User: Here is a 70-residue minibinder and its target, an FAD-binding FR-type domain-containing protein from Chloroflexota.

Starting design: GEEEDRELERRLREAAYRDVRLIFYRFVTDEEDERKKAEGLWNASALSPEQERRGFDEWLEAHIRAVLGR

Target: MENERARSLVFDRPLTHAQPGQYLMAWLPEVGEKPFSIAGSDPLKITVVAVGPVSQALCQLKIGERVWVRGPLGSGYQPGGRRHLLVGGGYGAAPLFYLAQTLLARGEEVQVCLGARGQADLMLVSAFESAGCRTRITTDDGSAGEKGLVTQAVQAAIETFSPDTVYACGPVPMLVAVARLCEEKSINCQLSWEALIRCGMGLCGSCELDPEICQQTGVPQGWLTCKDGPVFQKNNQNSLS

Co-folded model of the target and the binder:
Amino acid sequence: MENERARSLVFDRPLTHAQPGQYLMAWLPEVGEKPFSIAGSDPLKITVVAVGPVSQALCQLKIGERVWVRGPLGSGYQPGGRRHLLVGGGYGAAPLFYLAQTLLARGEEVQVCLGARGQADLMLVSAFESAGCRTRITTDDGSAGEKGLVTQAVQAAIETFSPDTVYACGPVPMLVAVARLCEEKSINCQLSWEALIRCGMGLCGSCELDPEICQQTGVPQGWLTCKDGPVFQKNNQNSLS
Amino acid sequence: GEEEDRELERRLREAAYRDVRLIFYRFVTDEEDERKKAEGLWNASALSPEQERRGFDEWLEAHIRAVLGR
């Protein structure tokens, strides 16, 4: 159990070729089908927050109970360089931990900024620290870490760690703010978007990213989160530098 | 409209038959001994080809309804 409302589910076999930042659709007959970020590939792991019927049923699974899965789906993170800054908002920390484990296994450096409304919404702080990631925490209400927005921690990390790439997963306002900061600092970033994913095949359009958000962040208009994403690659560096 | 929904349904079915692989998983624990037990349990309860086809057909019909808001 990652916190009061989140559950880590481990399954009986791998999802071959899954990469950090990809998702799957989990189907429970007679309950429904929903997308979940992949938290590990061997064995398959997902982290679930109980917010609707499918996620509630997943949080109530007993050992040996069944889930149908299609995936891995979407495009995940594409690690660049050797110094990596991961920025998580709320439950966006879970897929970033999978990325952190992958990067650390390669012998690369990882620092983490975690933001939440308050202490109760933070997750995986001890896990990131135990894995060897320097971790900075902000909460909007000041109940843990520094009071304020996670971008203040991101600013501090940029100045002291000089990351080659920034990776962000969390609420839309956080992703927009991280994108803007990385553009101002000429640092490449990768933004993992959430959307209403129904088909997962790029056909129904429900996952299209908001046109205003596209304009603010450089995501191409008409971008379908389920197929073109969920991770968007933003190149902010001059190639001649 | 209704014509756009029929075309979307056709495309969803075509893409599903072409691209979708439903994989059956069982929830287990992270401990190695329990994982080994679950692997044996999975093998003992593997679905027949007919059961797998029925699962896919059931999924596809539920999926179409969900996407089209039916």

How does the binder sit?

Advisor: Its strand, residues 23 to 27, pairs with the target backbone around Gly64 to Val69 and at Asp12. Binder Tyr25 and Phe27 rest against target Phe11 and nearby hydrophobic residues. The first helix meets target Leu203, and the third covers target Trp27, Glu33 and Cys199. All structures and binding outcomes here are computed, not measured.

User: With that as the baseline, what do p.Arg26Lys, p.Phe27Glu and p.Glu58Arg do?

Advisor: The design ranks worse and is dropped. The pose changes: binder Glu27 and Arg58 form salt bridges with target Arg7 and Glu30, but positions 26 and 27 lose their original backbone pairing. No single edit can be blamed.

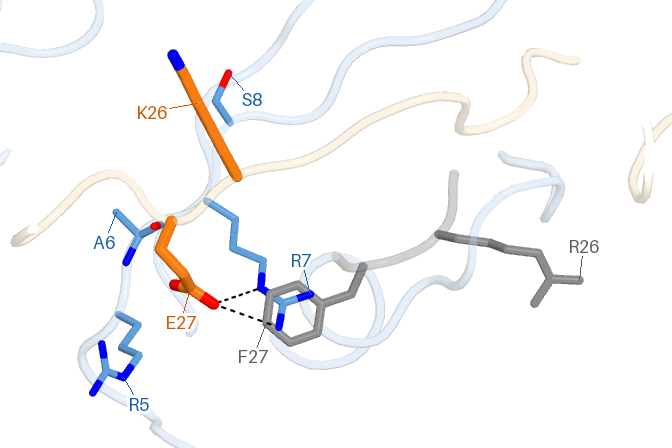
Edits p.Phe27Glu and p.Arg26Lys near target Arg7 and Ser8, overlaid in the new pose, with old side chains gray, new ones orange and target residues blue. Each close-up shows one of several predicted models, with close polar atoms joined by dashes; a bond that most other predictions lack is treated as absent in the text.

User: What about p.Phe24Ala?

Advisor: Predicted affinity is higher, making this the baseline. Binder Phe24 lay against target Arg66 and Trp68. Alanine keeps the Trp68 contact and gains a backbone hydrogen bond to target Arg13, while binder Leu47 reaches Arg66. A smaller side chain may let the strand settle better.

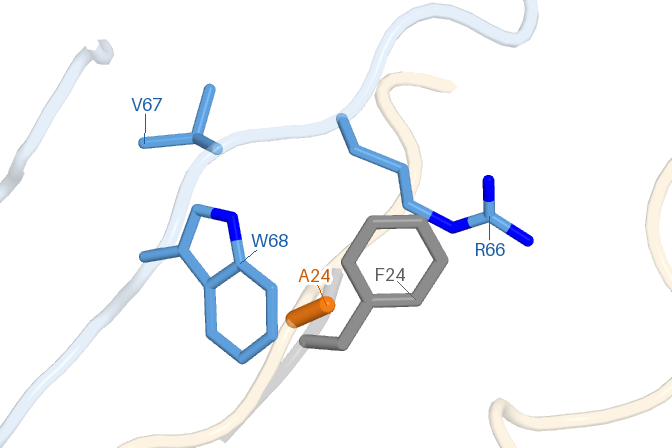
Edit p.Phe24Ala beside target Arg66 and Trp68.

User: And p.Glu32Trp?

Advisor: It ranks far worse. Binder Glu32 had a salt bridge to target Lys45, which tryptophan cannot form. That loss may matter, but the variant cannot be placed reliably.

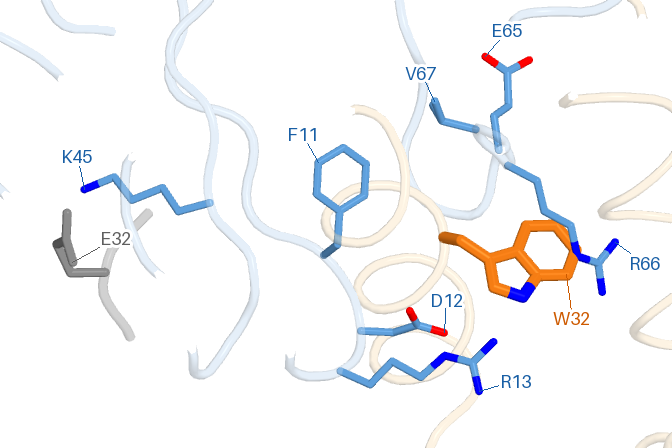
Edit p.Glu32Trp laid onto the earlier pose, with target Asp12, Lys45 and Arg66.

User: How does p.Phe27Leu fare?

Advisor: The ranking is about the same, so the baseline stays. Leucine loses phenylalanine's contact with target Arg7 but keeps Leu9, Phe11, Leu61, Lys62 and Ile63, along with the backbone pairing. An aromatic ring seems unnecessary here.

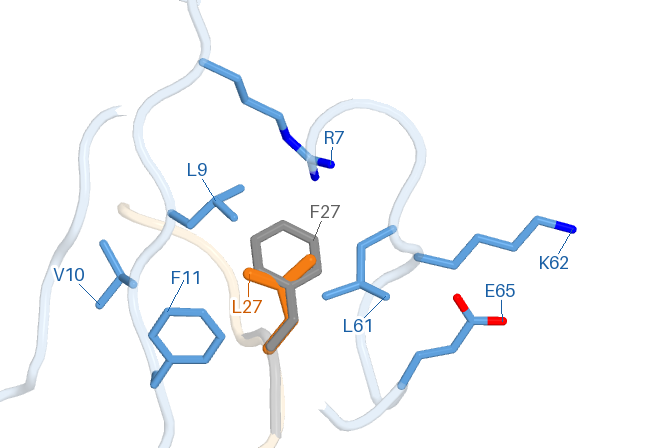
Edit p.Phe27Leu among target Leu9, Phe11 and Leu61.

User: What does p.Arg26Asp do?

Advisor: It is predicted to impair binding greatly. Binder Arg26 hydrogen-bonded to target Asp12 and Gly64. In the altered pose, aspartate pairs with target Ser8 and Lys45 instead. Repulsion from Asp12 plausibly disfavors the original arrangement.

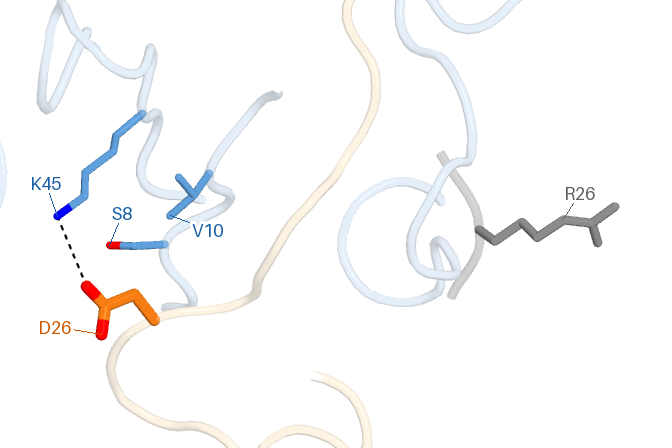
Edit p.Arg26Asp overlaid in the new pose, near target Ser8 and Lys45.

User: And p.Glu58Met?

Advisor: Predicted affinity is essentially unchanged. Binder Glu58 leaned on target Trp27, whereas methionine only grazes it, suggesting that this contact contributes little.

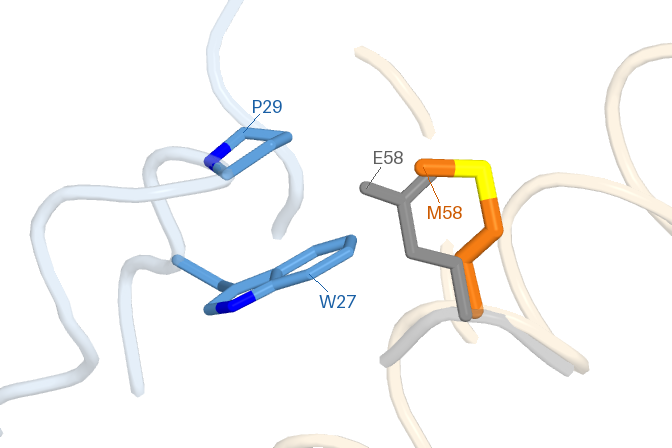
Edit p.Glu58Met near target Trp27 and Pro29.

User: What about p.Ser45Gln?

Advisor: It ranks about level with the baseline. Serine's faint contact with target Arg66 becomes a backbone hydrogen bond, and binder Trp42 meets target Arg13, without evident benefit.

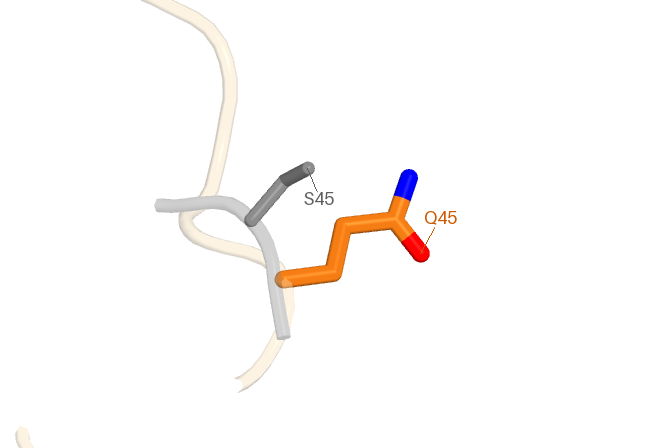
Edit p.Ser45Gln, with no target residue close enough to draw.

User: How do p.Arg35Ala, p.Trp59Lys and p.His63Asn fare together?

Advisor: Predicted affinity is far lower, and no reliable pose emerges. Binder Trp59 had lain against target Trp27 and Arg70, and both it and binder His63 hydrogen-bonded to target Glu33. Binder Arg35 had no stable contact, so the third helix is the likelier cause, though no edit is isolated.

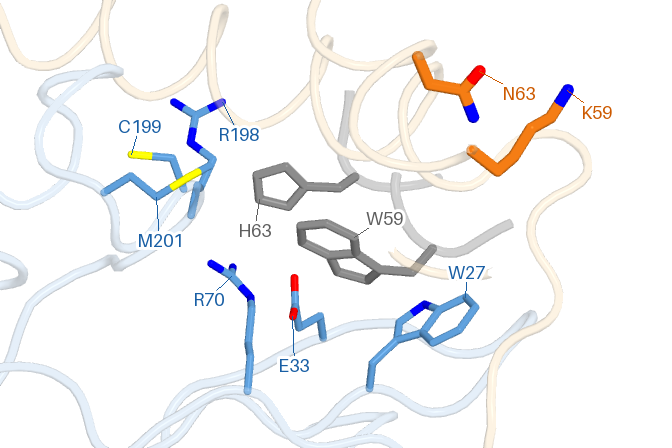
Edits p.His63Asn and p.Trp59Lys laid onto the earlier pose, near target Trp27, Glu33 and Cys199.

User: What does p.Asp33Ala do?

Advisor: It ranks better and joins the baseline. Binder Asp33 had no lasting partner, while alanine sits against target Pro43. Binder Lys37 also reaches target Asp42, and binder Trp42 meets target Arg13, although a salt bridge to target Arg7 disappears. A small nonpolar group probably suits the proline and its acidic neighbor better than a carboxylate does.

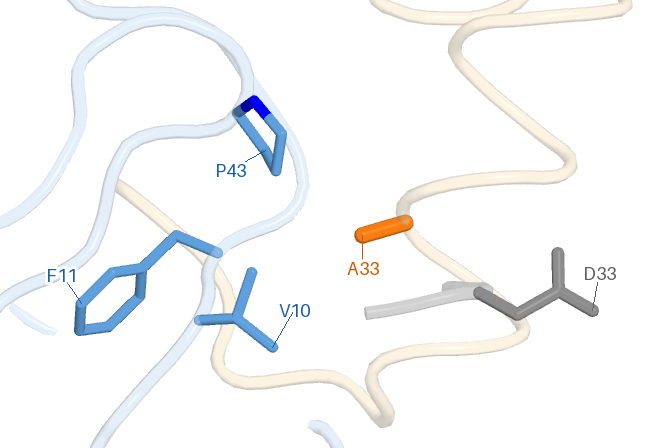
Edit p.Asp33Ala overlaid in the new pose, near target Val10 and Pro43.

User: And p.Ile23Val, p.Ala33Ser and p.Lys36Trp?

Advisor: This design ranks far worse. The binder shifts, with position 23 pairing with target Val10 instead of Val69. Binder Ser33 loses target Pro43, and binder Trp36 finds no consistent partner. The contacts do not reveal which edit drives the shift.

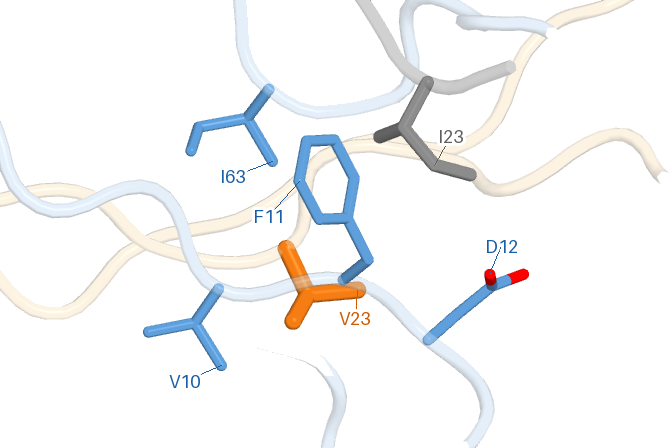
Edit p.Ile23Val overlaid in the new pose, beside target Val10, Phe11 and Asp12.

User: What about p.Leu12Met, p.Ala15Phe and p.Tyr25Phe?

Advisor: The ranking hardly moves. Binder Met12 trades target Leu203 for Met201, which binder Phe15 also contacts. Binder Phe25 loses the hydrogen bond to the backbone of target Pro14 but retains the ring's packing, so the hydroxyl appears dispensable in this combination.

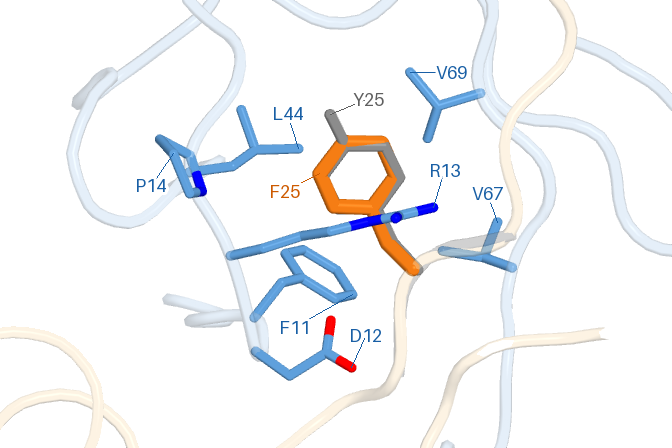
Edit p.Tyr25Phe among target Phe11, Pro14 and Leu44.

User: How about p.Arg6Ala, p.Phe27Leu and p.His63Leu?

Advisor: Predicted affinity stays similar. Binder position 6 remains off the interface, and Leu27 preserves phenylalanine's contacts. Binder Leu63 gives up the hydrogen bond to target Glu33 and only skims the surface, suggesting that bond is not essential.

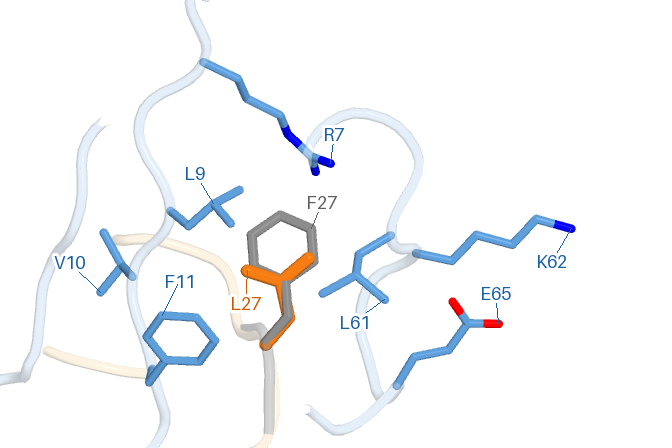
Edit p.Phe27Leu beside target Leu9, Phe11 and Lys62.

User: And p.Phe27Leu, p.Lys36Leu and p.Ser45Tyr?

Advisor: Together they are predicted to improve binding, and all enter the baseline. Binder Leu36 rests on target Asp12, which lysine scarcely reached. Binder Tyr45 replaces serine's hydrogen bond to Asp12 with packing, while binder Leu27 keeps the existing contacts. Since p.Phe27Leu alone was neutral earlier, closer packing around Asp12 may explain the gain, but neither other edit can be credited separately.

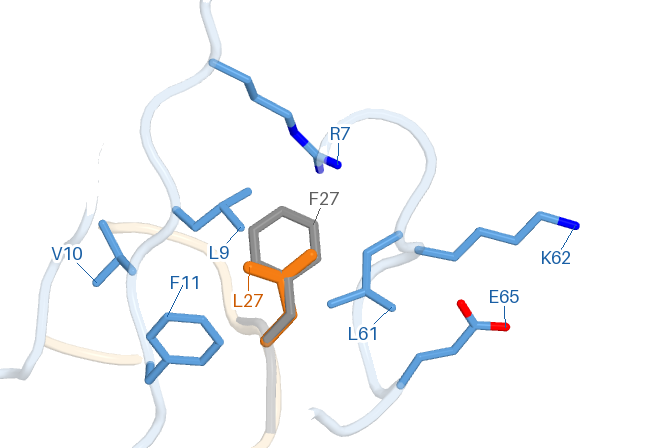
Edit p.Phe27Leu with target Phe11, Leu61 and Glu65.

User: What do p.Leu12Val, p.Leu27Lys and p.Asp30His do?

Advisor: They leave the ranking about the same. Binder Val12 still touches target Leu203, and binder His30 stays peripheral. Binder Lys27 loses target Leu9 and sits near the like-charged Arg7, but keeps the strand pairing and hydrogen-bonds to the backbone of target Leu61. Its hydrocarbon stem may partly replace leucine.

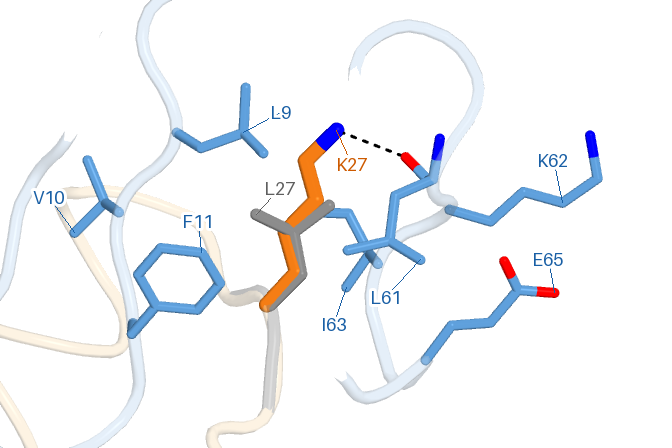
Edit p.Leu27Lys near target Phe11, Leu61 and Ile63.

User: What about p.Val20Gln, p.Ala46Ile and p.His63Phe?

Advisor: Predicted affinity shows no real change. Binder Gln20 hydrogen-bonds to target Arg70, where valine packed, and binder Ile46 meets target Arg13 more fully. Binder Phe63 exchanges the bond to target Glu33 for packing against Arg70 and Met201. These trades may offset one another.

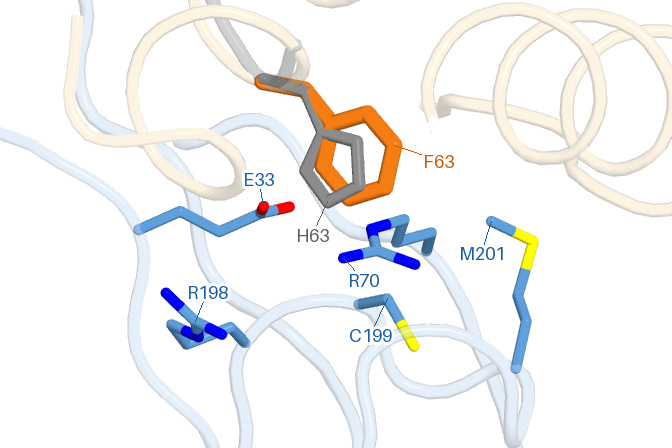
Edit p.His63Phe among target Glu33, Arg70 and Met201.

User: And p.Ala24Gly, p.Arg26Lys and p.Leu27Tyr?

Advisor: This design roughly ties the baseline. Binder Gly24 loses target Trp68, and its backbone bond moves from target Arg13 to Arg66. Binder Lys26 retains the bonds to target Asp12, while binder Tyr27 keeps leucine's contacts and hydrogen-bonds to target Arg7. The preserved strand pairing may explain the tolerance.

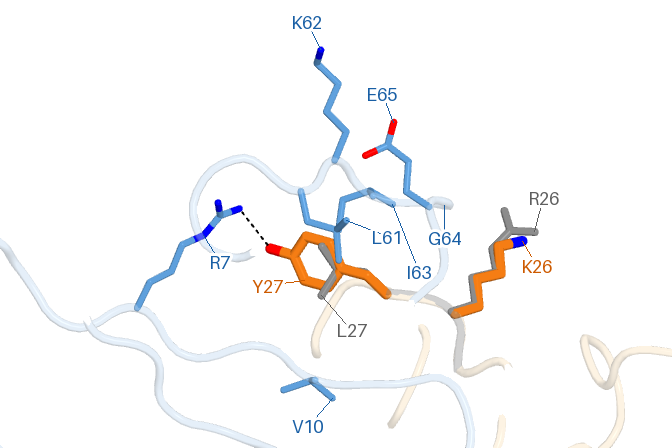
Edits p.Leu27Tyr and p.Arg26Lys near target Arg7, Ile63 and Gly64.

User: How does p.Tyr25Arg fare?

Advisor: Predicted affinity is much lower. Binder Tyr25 nestled among target Phe11, Arg13, Pro14, Leu44 and Val69 and paired with Val67. Arginine loses all of this, bonding instead to the backbone of target Leu61. A flexible, charged chain probably cannot replace a ring in this largely nonpolar site.

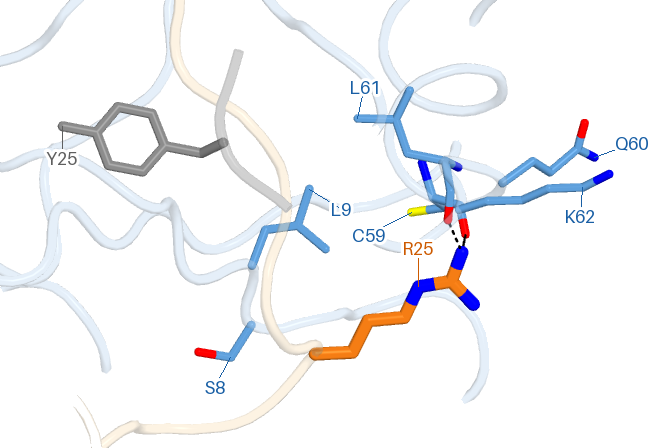
Edit p.Tyr25Arg overlaid in the new pose, near target Gln60, Leu61 and Lys62.

User: Which design ranks best overall?

Advisor: The one carrying p.Phe24Ala, p.Phe27Leu, p.Asp33Ala, p.Lys36Leu and p.Ser45Tyr. It ranks far better than the start, and its interface is predicted with confidence.

Final design: GEEEDRELERRLREAAYRDVRLIAYRLVTDEEAERLKAEGLWNAYALSPEQERRGFDEWLEAHIRAVLGR

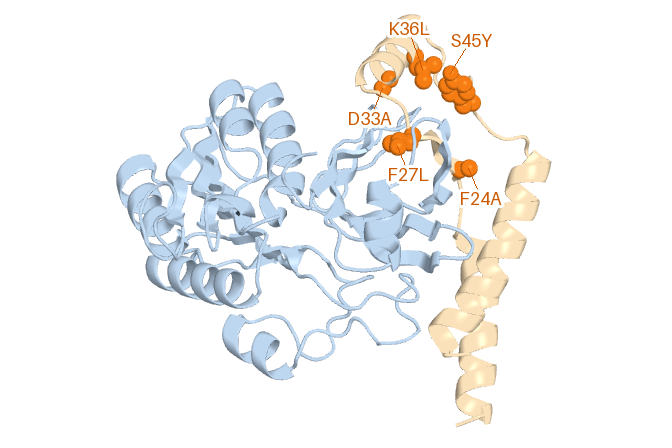
The final complex, with the target pale blue, the binder pale orange and side chains that differ from the start as orange spheres.

User: What does this target want from a binder?

Advisor: The predictions favor a paired strand at binder positions 23 to 27, with a small residue at 24, an aromatic ring at 25 and arginine or lysine at 26. Position 27 accepts phenylalanine or leucine and, in combinations, tyrosine or lysine, all lying against target Phe11 and Leu61.

Around the strand, they favor keeping binder Glu32, placing alanine at 33 against target Pro43, and combining binder Leu36 and Tyr45 over target Asp12. Binder Trp59 seems worth retaining against target Trp27 and Arg70, while binder positions 12 and 63 tolerate several hydrophobic side chains.

They disfavor arginine at binder position 25, aspartate at 26, tryptophan at 32, and combinations that displace the strand, even when new salt bridges form.